# Fitting a minibinder to an ABC transporter ATP-binding protein

A phenylalanine on a short strand marked the binding site on this target, a bacterial ABC transporter ATP-binding protein. In the starting design, an 87-residue minibinder, both a helix and a strand rested against its ring.

Target sequence: MLKLENISVIFNKGTSLEKVALEDFSSTIQDGDFITMLGSNGAGKSTLFNVITGALKPAKGKIFLDSEDITRQKEHVRARYIGRLFQNPEHGTAPHLTVEENLALAYSSGKYGKFSLAVHKQDRAYFQEKLKTLDMGLEDRLKTPIGLLSGGQRQAVALMMAVLNPPKILLLDEHTAALDPKSAQKILEITNELIQKEHMTALMITHNIQDALDNGNRLFILNEGKLIQDMDFAQKSKLKPADILNYYAV

Starting binder: MKKYLVSVYFFKNKILIFLFMKEIESEGDFDEVAKIAYKEGVKELKKKFPELKSEEIDMVAVKVIETDYKDEDGEKIRKLTLVNYED

Predicted structure:
């Protein structure tokens, strides 16, 4: 359970350029929640992700994970149990390394000596099995440099990398936005399957209103740093895209 | 003397933030070459990011490819090594 209590983030505090990026943001995210997030640019969505990862420190408020106060926990410690997937797959992959090499880096437990072999032949069959579940033929591409894959293929590998050691919390930062519609739909299908299989808690930022309605069990709508809607599955299931536009019209 | 292509990958929060690549000649094996590449990569990292703290780097990977030799399958010999980042 991830709990945010009265989180505020202020940029350039005390200057003429002061901006309140989050204002008194409170929410409780239950284990196994898959929350889609909508809001205009500058509504606070990325700032919220940065607060959760520890990339930004809140000016006010507290963050609890399973009743433990993690507000002051450093970003690199949170990275052990938080996965984040970005819009650009180059943020999460090493383009000159092969598919197998990228998976091996992601799979490493952090328990290695000063100079330890990264790629183990015994893991190859496991990586092929995992890649086969993506249904994109990637199990036959282990030796291909990841930079030579299509955008959709790279994002599928990046998504698998983010969940090989399943995180407690998965943050999806517009991870389909740079893809053609068919690839975007395939990646969303894979995303839903992986979240359900691993019983992960996930938050997904998207600009696509229909994808925000069609995916997940909760919907957040942010505006000007505030959580203005927090809808459960029953409320969310009754909405159409037109209903959402009323929140953006202000 | 053998010729190697070396690559040193530095990750912060699982994001690649710096890549050092170089061709080197050495009489050493893959492990010795990886150590040379790592040391040079760290020097270049510190020049580019002088304020970066050691705990902010969560992974370093060193890839070494011997460029003048191919195995029985026509593939270049390569080794990817994980390194604990230390100041």
């Amino acid at each position: 359970m991830l709990k945010l209590e009265n989180i505020s983030v202020i940029f350039n505090k005390g200057t003429s350029l002061e901006k309140v990026a989050l204002e008194d943001f409170s929410s409780t995210i239950q284990d196994g929640d898959f929350i889609t997030m909508l809001g205009s640019n500058g509504a606070g969505k990325s700032t919220l992700f940065n607060v959760i990862t520890g990339a930004l420190k809140p000016a006010k408020g507290k963050i609890f994970l399973d009743s433990e106060d993690i507000t002051r926990q450093k970003e690199h410690v949170r990275a052990r149990y938080i996965g984040r997937l970005f819009q650009n797959p180059e943020h999460g992959t090493a383009p000159h390394l092969t598919v197998e090499e990228n998976l091996a880096l992601a799979y490493s437990s952090g328990k290695y000596g000063k100079f330890s072999l990264a790629v183990h032949k015994q893991d190859r069959a496991y990586f092929q099995e995992k890649l086969k579940t993506l249904d994109m033929g990637l199990e036959d591409r282990l030796k291909t440099p990841i930079g030579l894959l299509s955008g959709g293929q790279r994002q599928a590998v990046a998504l698998m990398m983010a969940v090989l050691n399943p995180p407690k919390i998965l943050l999806l930062d517009e991870h389909t936005a740079a893809l053609d519609p068919k690839s975007a739909q395939k990646i969303l299908e894979i995303t839903n399957e992986l979240i359900q299989k691993e019983h992960m808690t996930a938050l997904m930022i998207t600009h696509n209103i229909q994808d925000a309605l069609d995916n997940g069990n909760r919907l957040f709508i942010l505006n000007e740093g505030k959580l203005i809607q927090d809808m459960d599955f029953a409320q969310k299931s009754k909405l159409k895209p037109a209903d959402i536009l009323n929140y953006y019209a202000v | 003397m053998k010729k190697y292509l070396v690559s040193v990958y530095f990750f912060k929060n699982k994001i690649l933030i710096f890549l050092f690549m170089k061709e080197i000649e050495s009489e050493g094996d893959f492990d010795e070459v990886a150590k040379i590449a790592y040391k040079e990569g760290v020097k270049e990292l510190k020049k580019k990011f002088p304020e970066l703290k050691s705990e902010e780097i969560d992974m370093v990977a060193v890839k070494v490819i011997e460029t003048d030799y191919k195995d029985e399958d026509g593939e270049k010999i390569r080794k990817l090594t994980l390194v604990n980042y230390e100041d």

All structures and outcomes here were computed, and none was tested in the laboratory.

The binder's fourth strand paired with the target strand carrying that phenylalanine, Phe115. Binder residues Phe11, Met59, Ala61, Leu80 and Leu82 surrounded the target's Leu105, while binder Lys63 formed a salt bridge with target Glu101. Each mutant carried two substitutions in the binder and was compared with the parent, the best design up to that point.

## 1. Positions 80 and 86

With lysine in place of Leu80 and aspartate in place of Glu86, predicted binding was about the same, and the parent was kept. On the fourth strand, Leu80 had packed against the target's Glu101, Leu105, Ala118 and Val119 and made a backbone hydrogen bond to Ala118. Lysine only grazed target Leu117, and Asp86 lost the salt bridge to target Lys114. The binder shifted, however, and its first strand found new contacts that may have compensated.

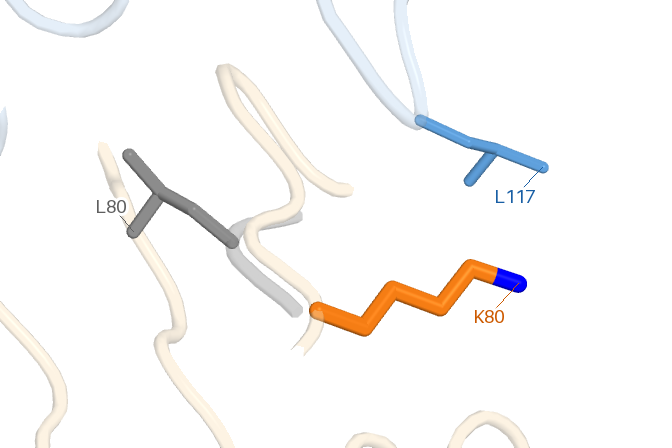
Lysine (orange) in place of Leu80 (gray) near target Leu117 (blue), with the old binder laid onto the new pose. Here and below, any dashes link polar atoms that lie close in one sampled model; the text follows the consensus of the predictions, so the two can differ.

## 2. Positions 13 and 78

Serine in place of both Asn13 and Arg78 was predicted to strengthen binding, and this mutant became the parent. Asn13, in a loop, had hydrogen-bonded to the target's Glu75, whereas serine simply packed against it. Arg78 had only brushed target Glu101, and its replacement made no lasting contact. The contacts did not explain the gain or show which serine mattered.

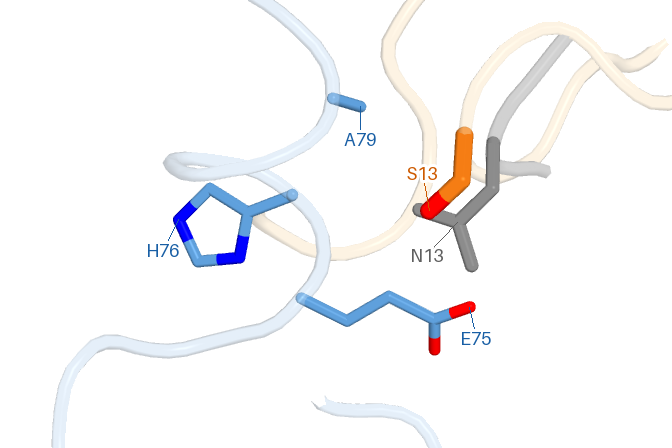
Serine in place of Asn13, with target Glu75, His76 and Ala79.

## 3. Positions 16 and 63

A mutant with asparagine in place of Leu16 and leucine in place of Lys63 was predicted to bind far more weakly. On the third strand, Lys63 had lain against the target's Leu97 while pairing its charge with Glu101. Leucine kept only the Leu97 contact, so the missing salt bridge was a likely cause. Asn16 also gave up light contacts with target residues 93 to 95.

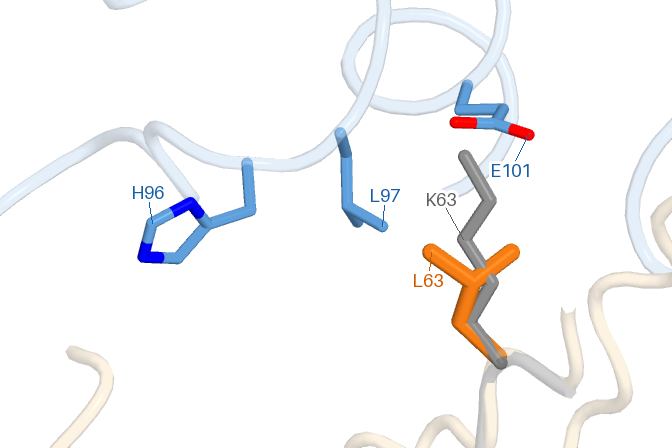
Leucine in place of Lys63, with target His96, Leu97 and Glu101.

## 4. Positions 14 and 82

Alanine in place of Lys14, together with phenylalanine in place of Leu82, weakened predicted binding sharply. Alanine could not make the lysine's hydrogen bond to the backbone of target Ala79. Phe82 kept the leucine's packing partners and also reached target Ala104 and Ser108, but the binder's Ala61 came off target Leu105. The ring may have crowded an already filled space.

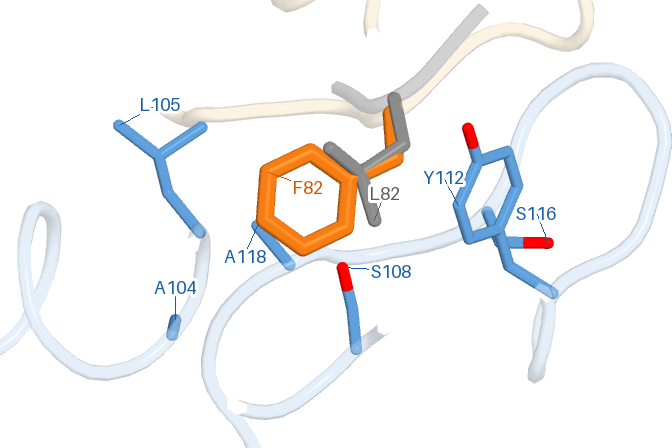
Phenylalanine in place of Leu82, with target Ala104, Leu105, Ser108, Tyr112, Ser116 and Ala118.

## 5. Positions 16 and 59

With glutamine in place of Leu16 and histidine in place of Met59, the binder was predicted to bind worse. Gln16 retained most of the leucine's faint contacts. Met59 had packed on the target's Leu105, which histidine hardly reached, suggesting that a polar ring covered this hydrophobic spot poorly.

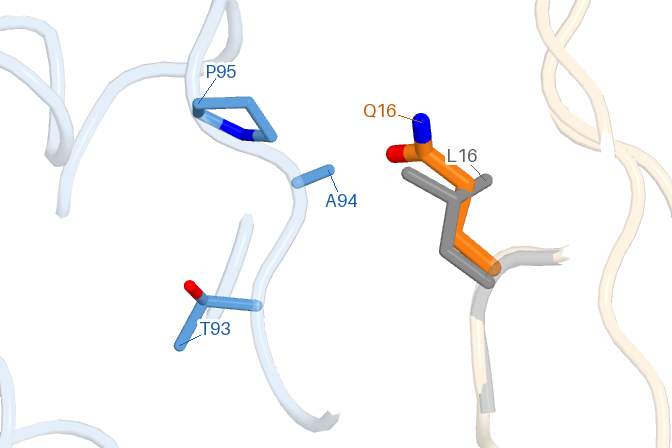
Glutamine in place of Leu16, with target Thr93, Ala94 and Pro95.

## 6. Positions 7 and 11

Glutamine in place of Ser7 and tryptophan in place of Phe11 gave a mutant predicted to bind more tightly, and both first-strand substitutions were carried forward. Tryptophan kept the contact with target Leu105 and extended to Ala94, plausibly burying more nonpolar surface. Gln7 lightly touched target His96 and Leu97, where serine had made no stable contact. Either could have contributed.

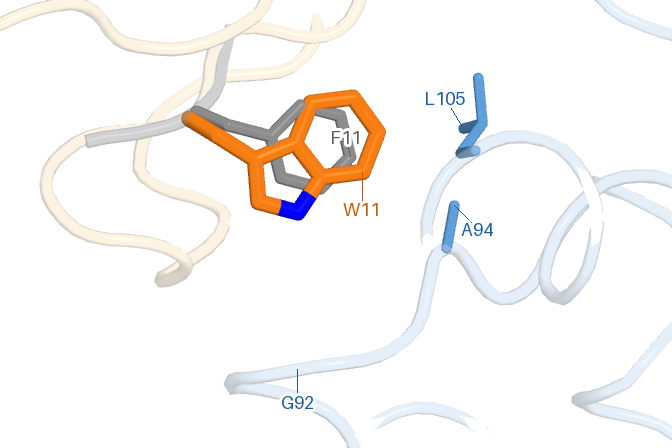
Tryptophan in place of Phe11, with target Gly92, Ala94 and Leu105.

## 7. Positions 13 and 80

Proline in place of Ser13 and tryptophan in place of Leu80 were predicted to weaken binding greatly. Proline added packing on the target's His76 and Ala79. Trp80 reached target Ala104 but lost Leu105 and Ala118, including the backbone hydrogen bond, and the binder's helix came away from target Phe115. The bulky ring may have disturbed the strand pairing.

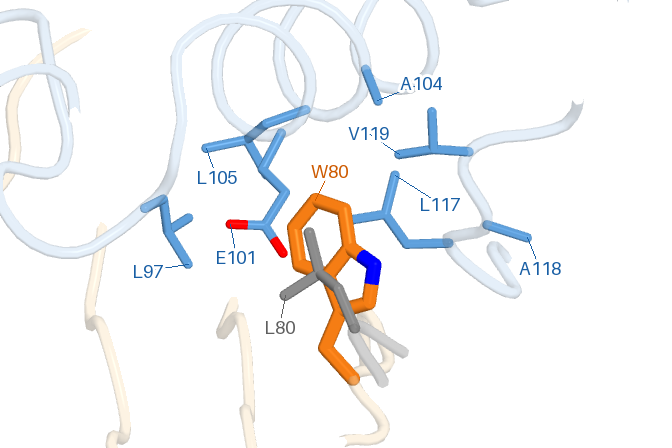
Tryptophan in place of Leu80, with target Leu97, Glu101, Ala104, Leu105, Leu117, Ala118 and Val119.

## 8. Positions 55 and 58

The mutant with lysine in place of Glu55 and proline in place of Asp58 was predicted to bind much worse. Glu55, in a loop, had formed a salt bridge with target Lys74 and packed on His76. Lysine reversed the charge and kept only a glancing contact with His76. Proline, which lacks a backbone NH, may have distorted the third strand, since neighboring Met59 lost its hold on target Leu105.

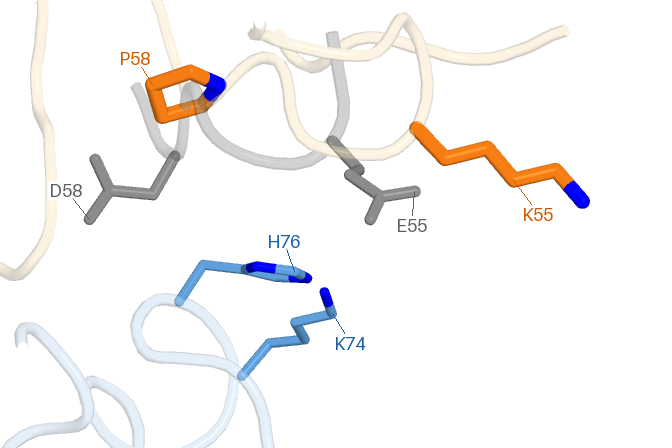
Lysine in place of Glu55 and proline in place of Asp58, with target Lys74 and His76.

## 9. Positions 16 and 80

With phenylalanine in place of Leu16 and alanine in place of Leu80, predicted binding was far weaker. In this parent, Leu16 on the second strand packed on target Ala94 and made a backbone hydrogen bond to His91; phenylalanine kept only the bond. Ala80 preserved strand pairing but stopped packing on target Leu97, Leu105 and Ala118, probably leaving a gap.

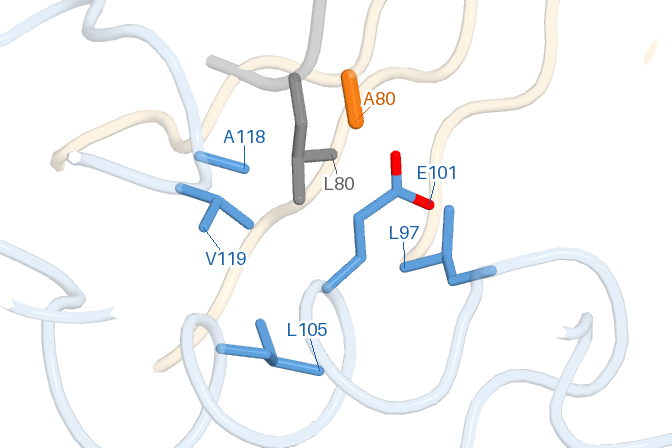
Alanine in place of Leu80, with target Leu97, Glu101, Leu105, Ala118 and Val119.

## 10. Positions 58 and 84

Asparagine in place of Asp58 and aspartate in place of Asn84 left predicted binding essentially unchanged, so the parent stayed. Position 58 lost only a faint contact with target Tyr112. In the loop after the fourth strand, Asp84 exchanged a backbone hydrogen bond to target Lys114 for bonds to the backbone of Tyr112 and Gly113, apparently an even trade.

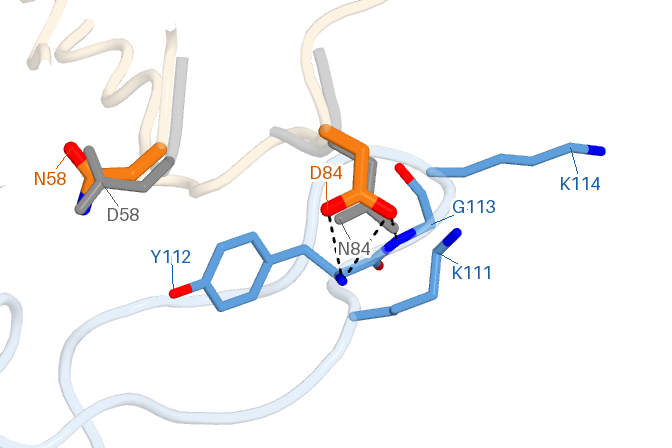
Aspartate in place of Asn84 and asparagine in place of Asp58, with target Lys111, Tyr112, Gly113 and Lys114.

## 11. Positions 7 and 15

Asparagine in place of Gln7, combined with glutamate in place of Ile15, was predicted to weaken binding. Ile15, on the second strand, had packed against the target's Phe86 and His91. Glutamate lost Phe86, as might be expected of a charged group facing a nonpolar ring. The shorter Asn7 no longer brushed target Leu97.

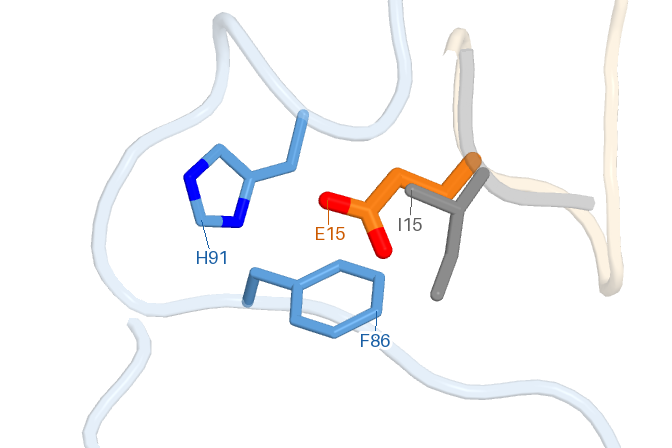
Glutamate in place of Ile15, with target Phe86 and His91.

## 12. Positions 13 and 19

With glutamate in place of Ser13 and alanine in place of Leu19, the mutant was predicted to bind more weakly. Glu13 still packed on the target's Glu75 but brought a second negative charge close to it, which was probably repulsive. Ala19 gave up a marginal contact with target His96.

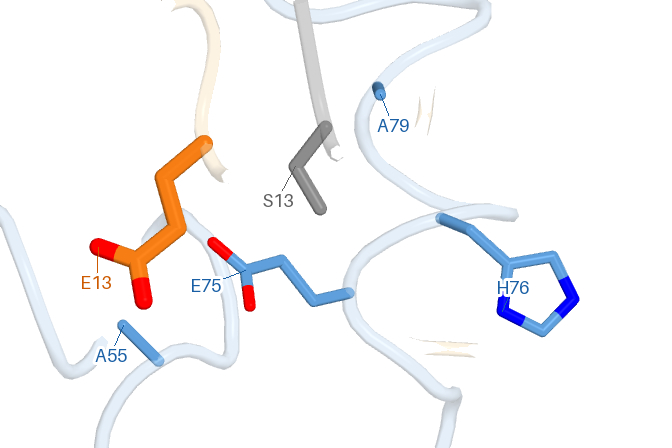
Glutamate in place of Ser13, with target Ala55, Glu75, His76 and Ala79.

## 13. Positions 75 and 83

Leucine in place of the binder's own Glu75 and glycine in place of Val83 made predicted binding worse. Position 75 had no stable target contact before or after, which pointed toward the glycine. Val83 had packed on target Phe115, and glycine scarcely touched it. Its flexibility may also have loosened the strand, as adjacent Asn84 lost its backbone hydrogen bond to target Lys114.

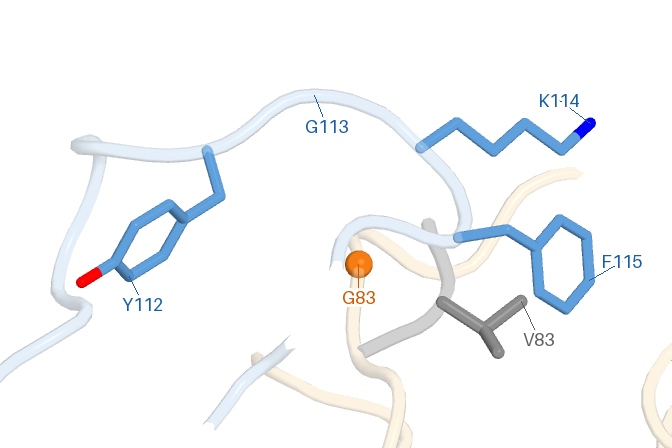
Glycine in place of Val83, with target Tyr112, Gly113, Lys114 and Phe115.

## 14. Positions 13 and 63

Glycine in place of Ser13 and isoleucine in place of Lys63 produced a mutant predicted to bind far worse. Like leucine before it, isoleucine kept target Leu97 but lost Glu101, strengthening the case for the salt bridge. Glycine may have added to the cost: it left target Glu75, while binder residues Lys14 and Ile15 lost their contacts with target Ala79 and His91, respectively.

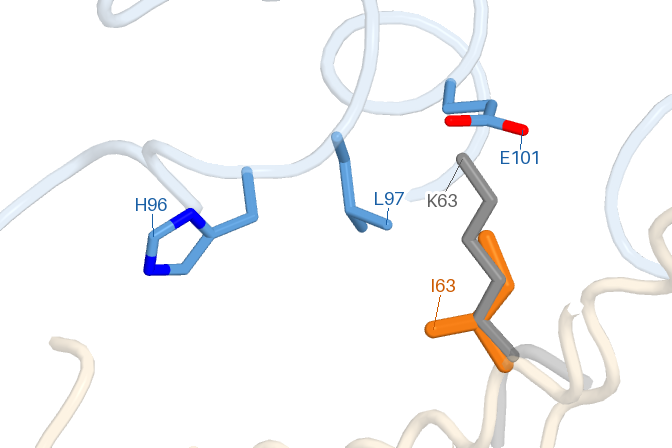
Isoleucine in place of Lys63, with target His96, Leu97 and Glu101.

## 15. Positions 12 and 80

With leucine in place of Lys12 and isoleucine in place of Leu80, binding was predicted to be much weaker. Lys12 had only skimmed target Glu75, and leucine made no lasting contact. Ile80 kept the strand pairing and exchanged target Glu101 for Val119. Elsewhere, the binder's Trp11, Leu16 and Met59 all changed partners, hinting that even a differently branched side chain could unsettle the fit.

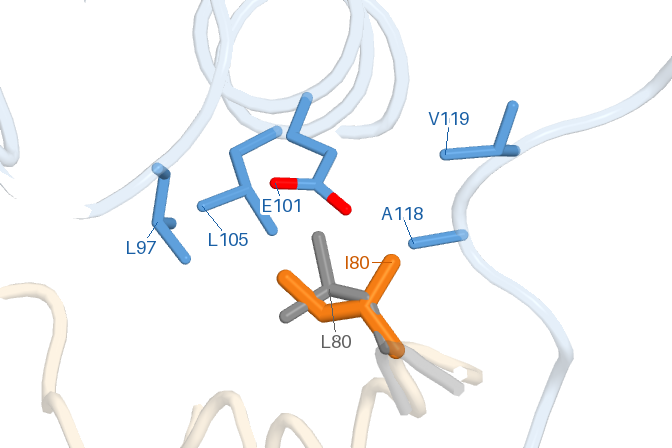
Isoleucine in place of Leu80, with target Leu97, Glu101, Leu105, Ala118 and Val119.

## 16. Positions 58 and 84

A mutant with glutamate in place of Asp58 and threonine in place of Asn84 was predicted to bind about as well as the parent, which was retained. Glu58 grazed target Tyr112 as aspartate had. Thr84 stopped packing on that tyrosine but hydrogen-bonded to its backbone and that of Gly113, while keeping the bond to target Lys114. Several small polar residues seemed to suit this loop.

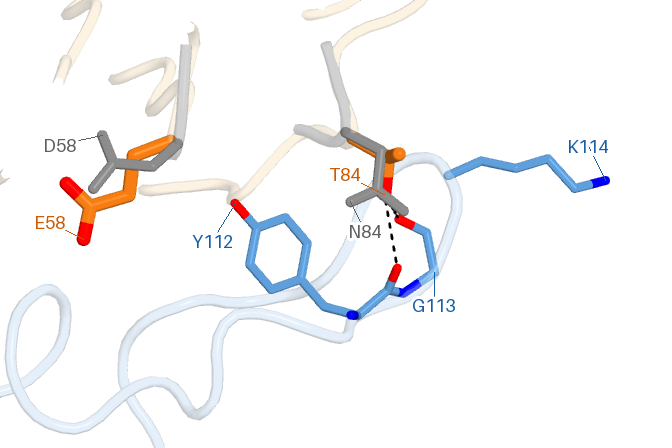
Threonine in place of Asn84 and glutamate in place of Asp58, with target Tyr112, Gly113 and Lys114.

## 17. Positions 55 and 59

Phenylalanine in place of both Glu55 and Met59 made little difference to predicted binding, and neither substitution was kept. Phe55 lost the salt bridge to target Lys74 but still packed on His76. Phe59 covered target Leu105 and added Tyr112, although the binder's Leu80 slipped off Leu105. Gains and losses may have cancelled.

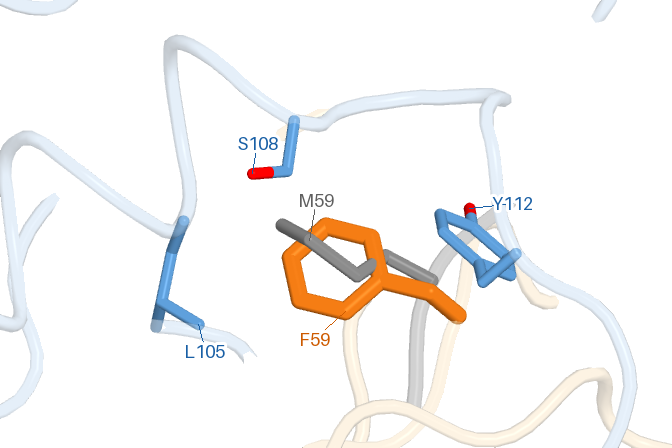
Phenylalanine in place of Met59, with target Leu105, Ser108 and Tyr112.

## What the predictions favored

The best design was mutant 6, with glutamine at position 7, tryptophan at 11 and serine at 13 and 78. It was predicted to bind better than the starting design, and its interface was modelled with confidence.

Final binder: MKKYLVQVYFWKSKILIFLFMKEIESEGDFDEVAKIAYKEGVKELKKKFPELKSEEIDMVAVKVIETDYKDEDGEKISKLTLVNYED

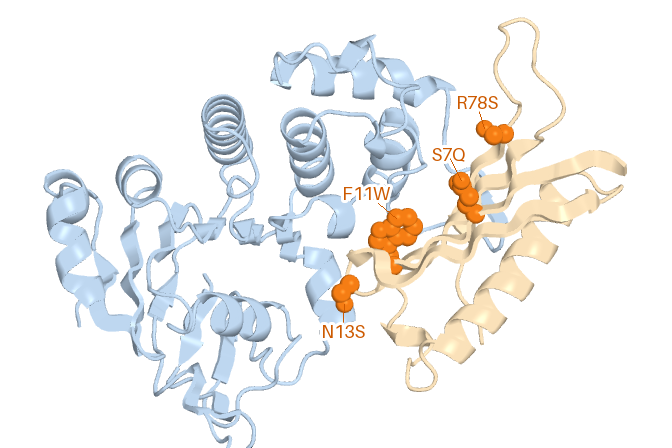
The final complex, with the target in pale blue, the binder in pale orange and the side chains that differ from the start as orange spheres.

Because substitutions came in pairs, preferences at single positions remained inferences. The predictions favored a fourth strand paired with the target's backbone at Ser116 and Ala118, with the binder's Val83, Lys35 and Tyr38 against target Phe115. Around target Leu105, they favored well-fitted hydrophobic side chains: tryptophan at binder position 11, methionine or phenylalanine at 59, and leucine at 80 and 82. Lysine at 80 was tolerated, but in a shifted pose.

Elsewhere they favored binder Lys63 opposite target Glu101, Ile15 against target Phe86, Leu16 beside target Ala94, and Lys14 bonded to the backbone of target Ala79. Serine suited binder position 13, and position 84 accepted several small polar residues.

The changes to avoid were those found in mutants predicted to bind worse: removing the charge at 63, reshaping the hydrophobic side chains at 80 or 82, putting glycine or proline in the contacting strands and loops, and placing like charges beside the target's Glu75 or Lys74.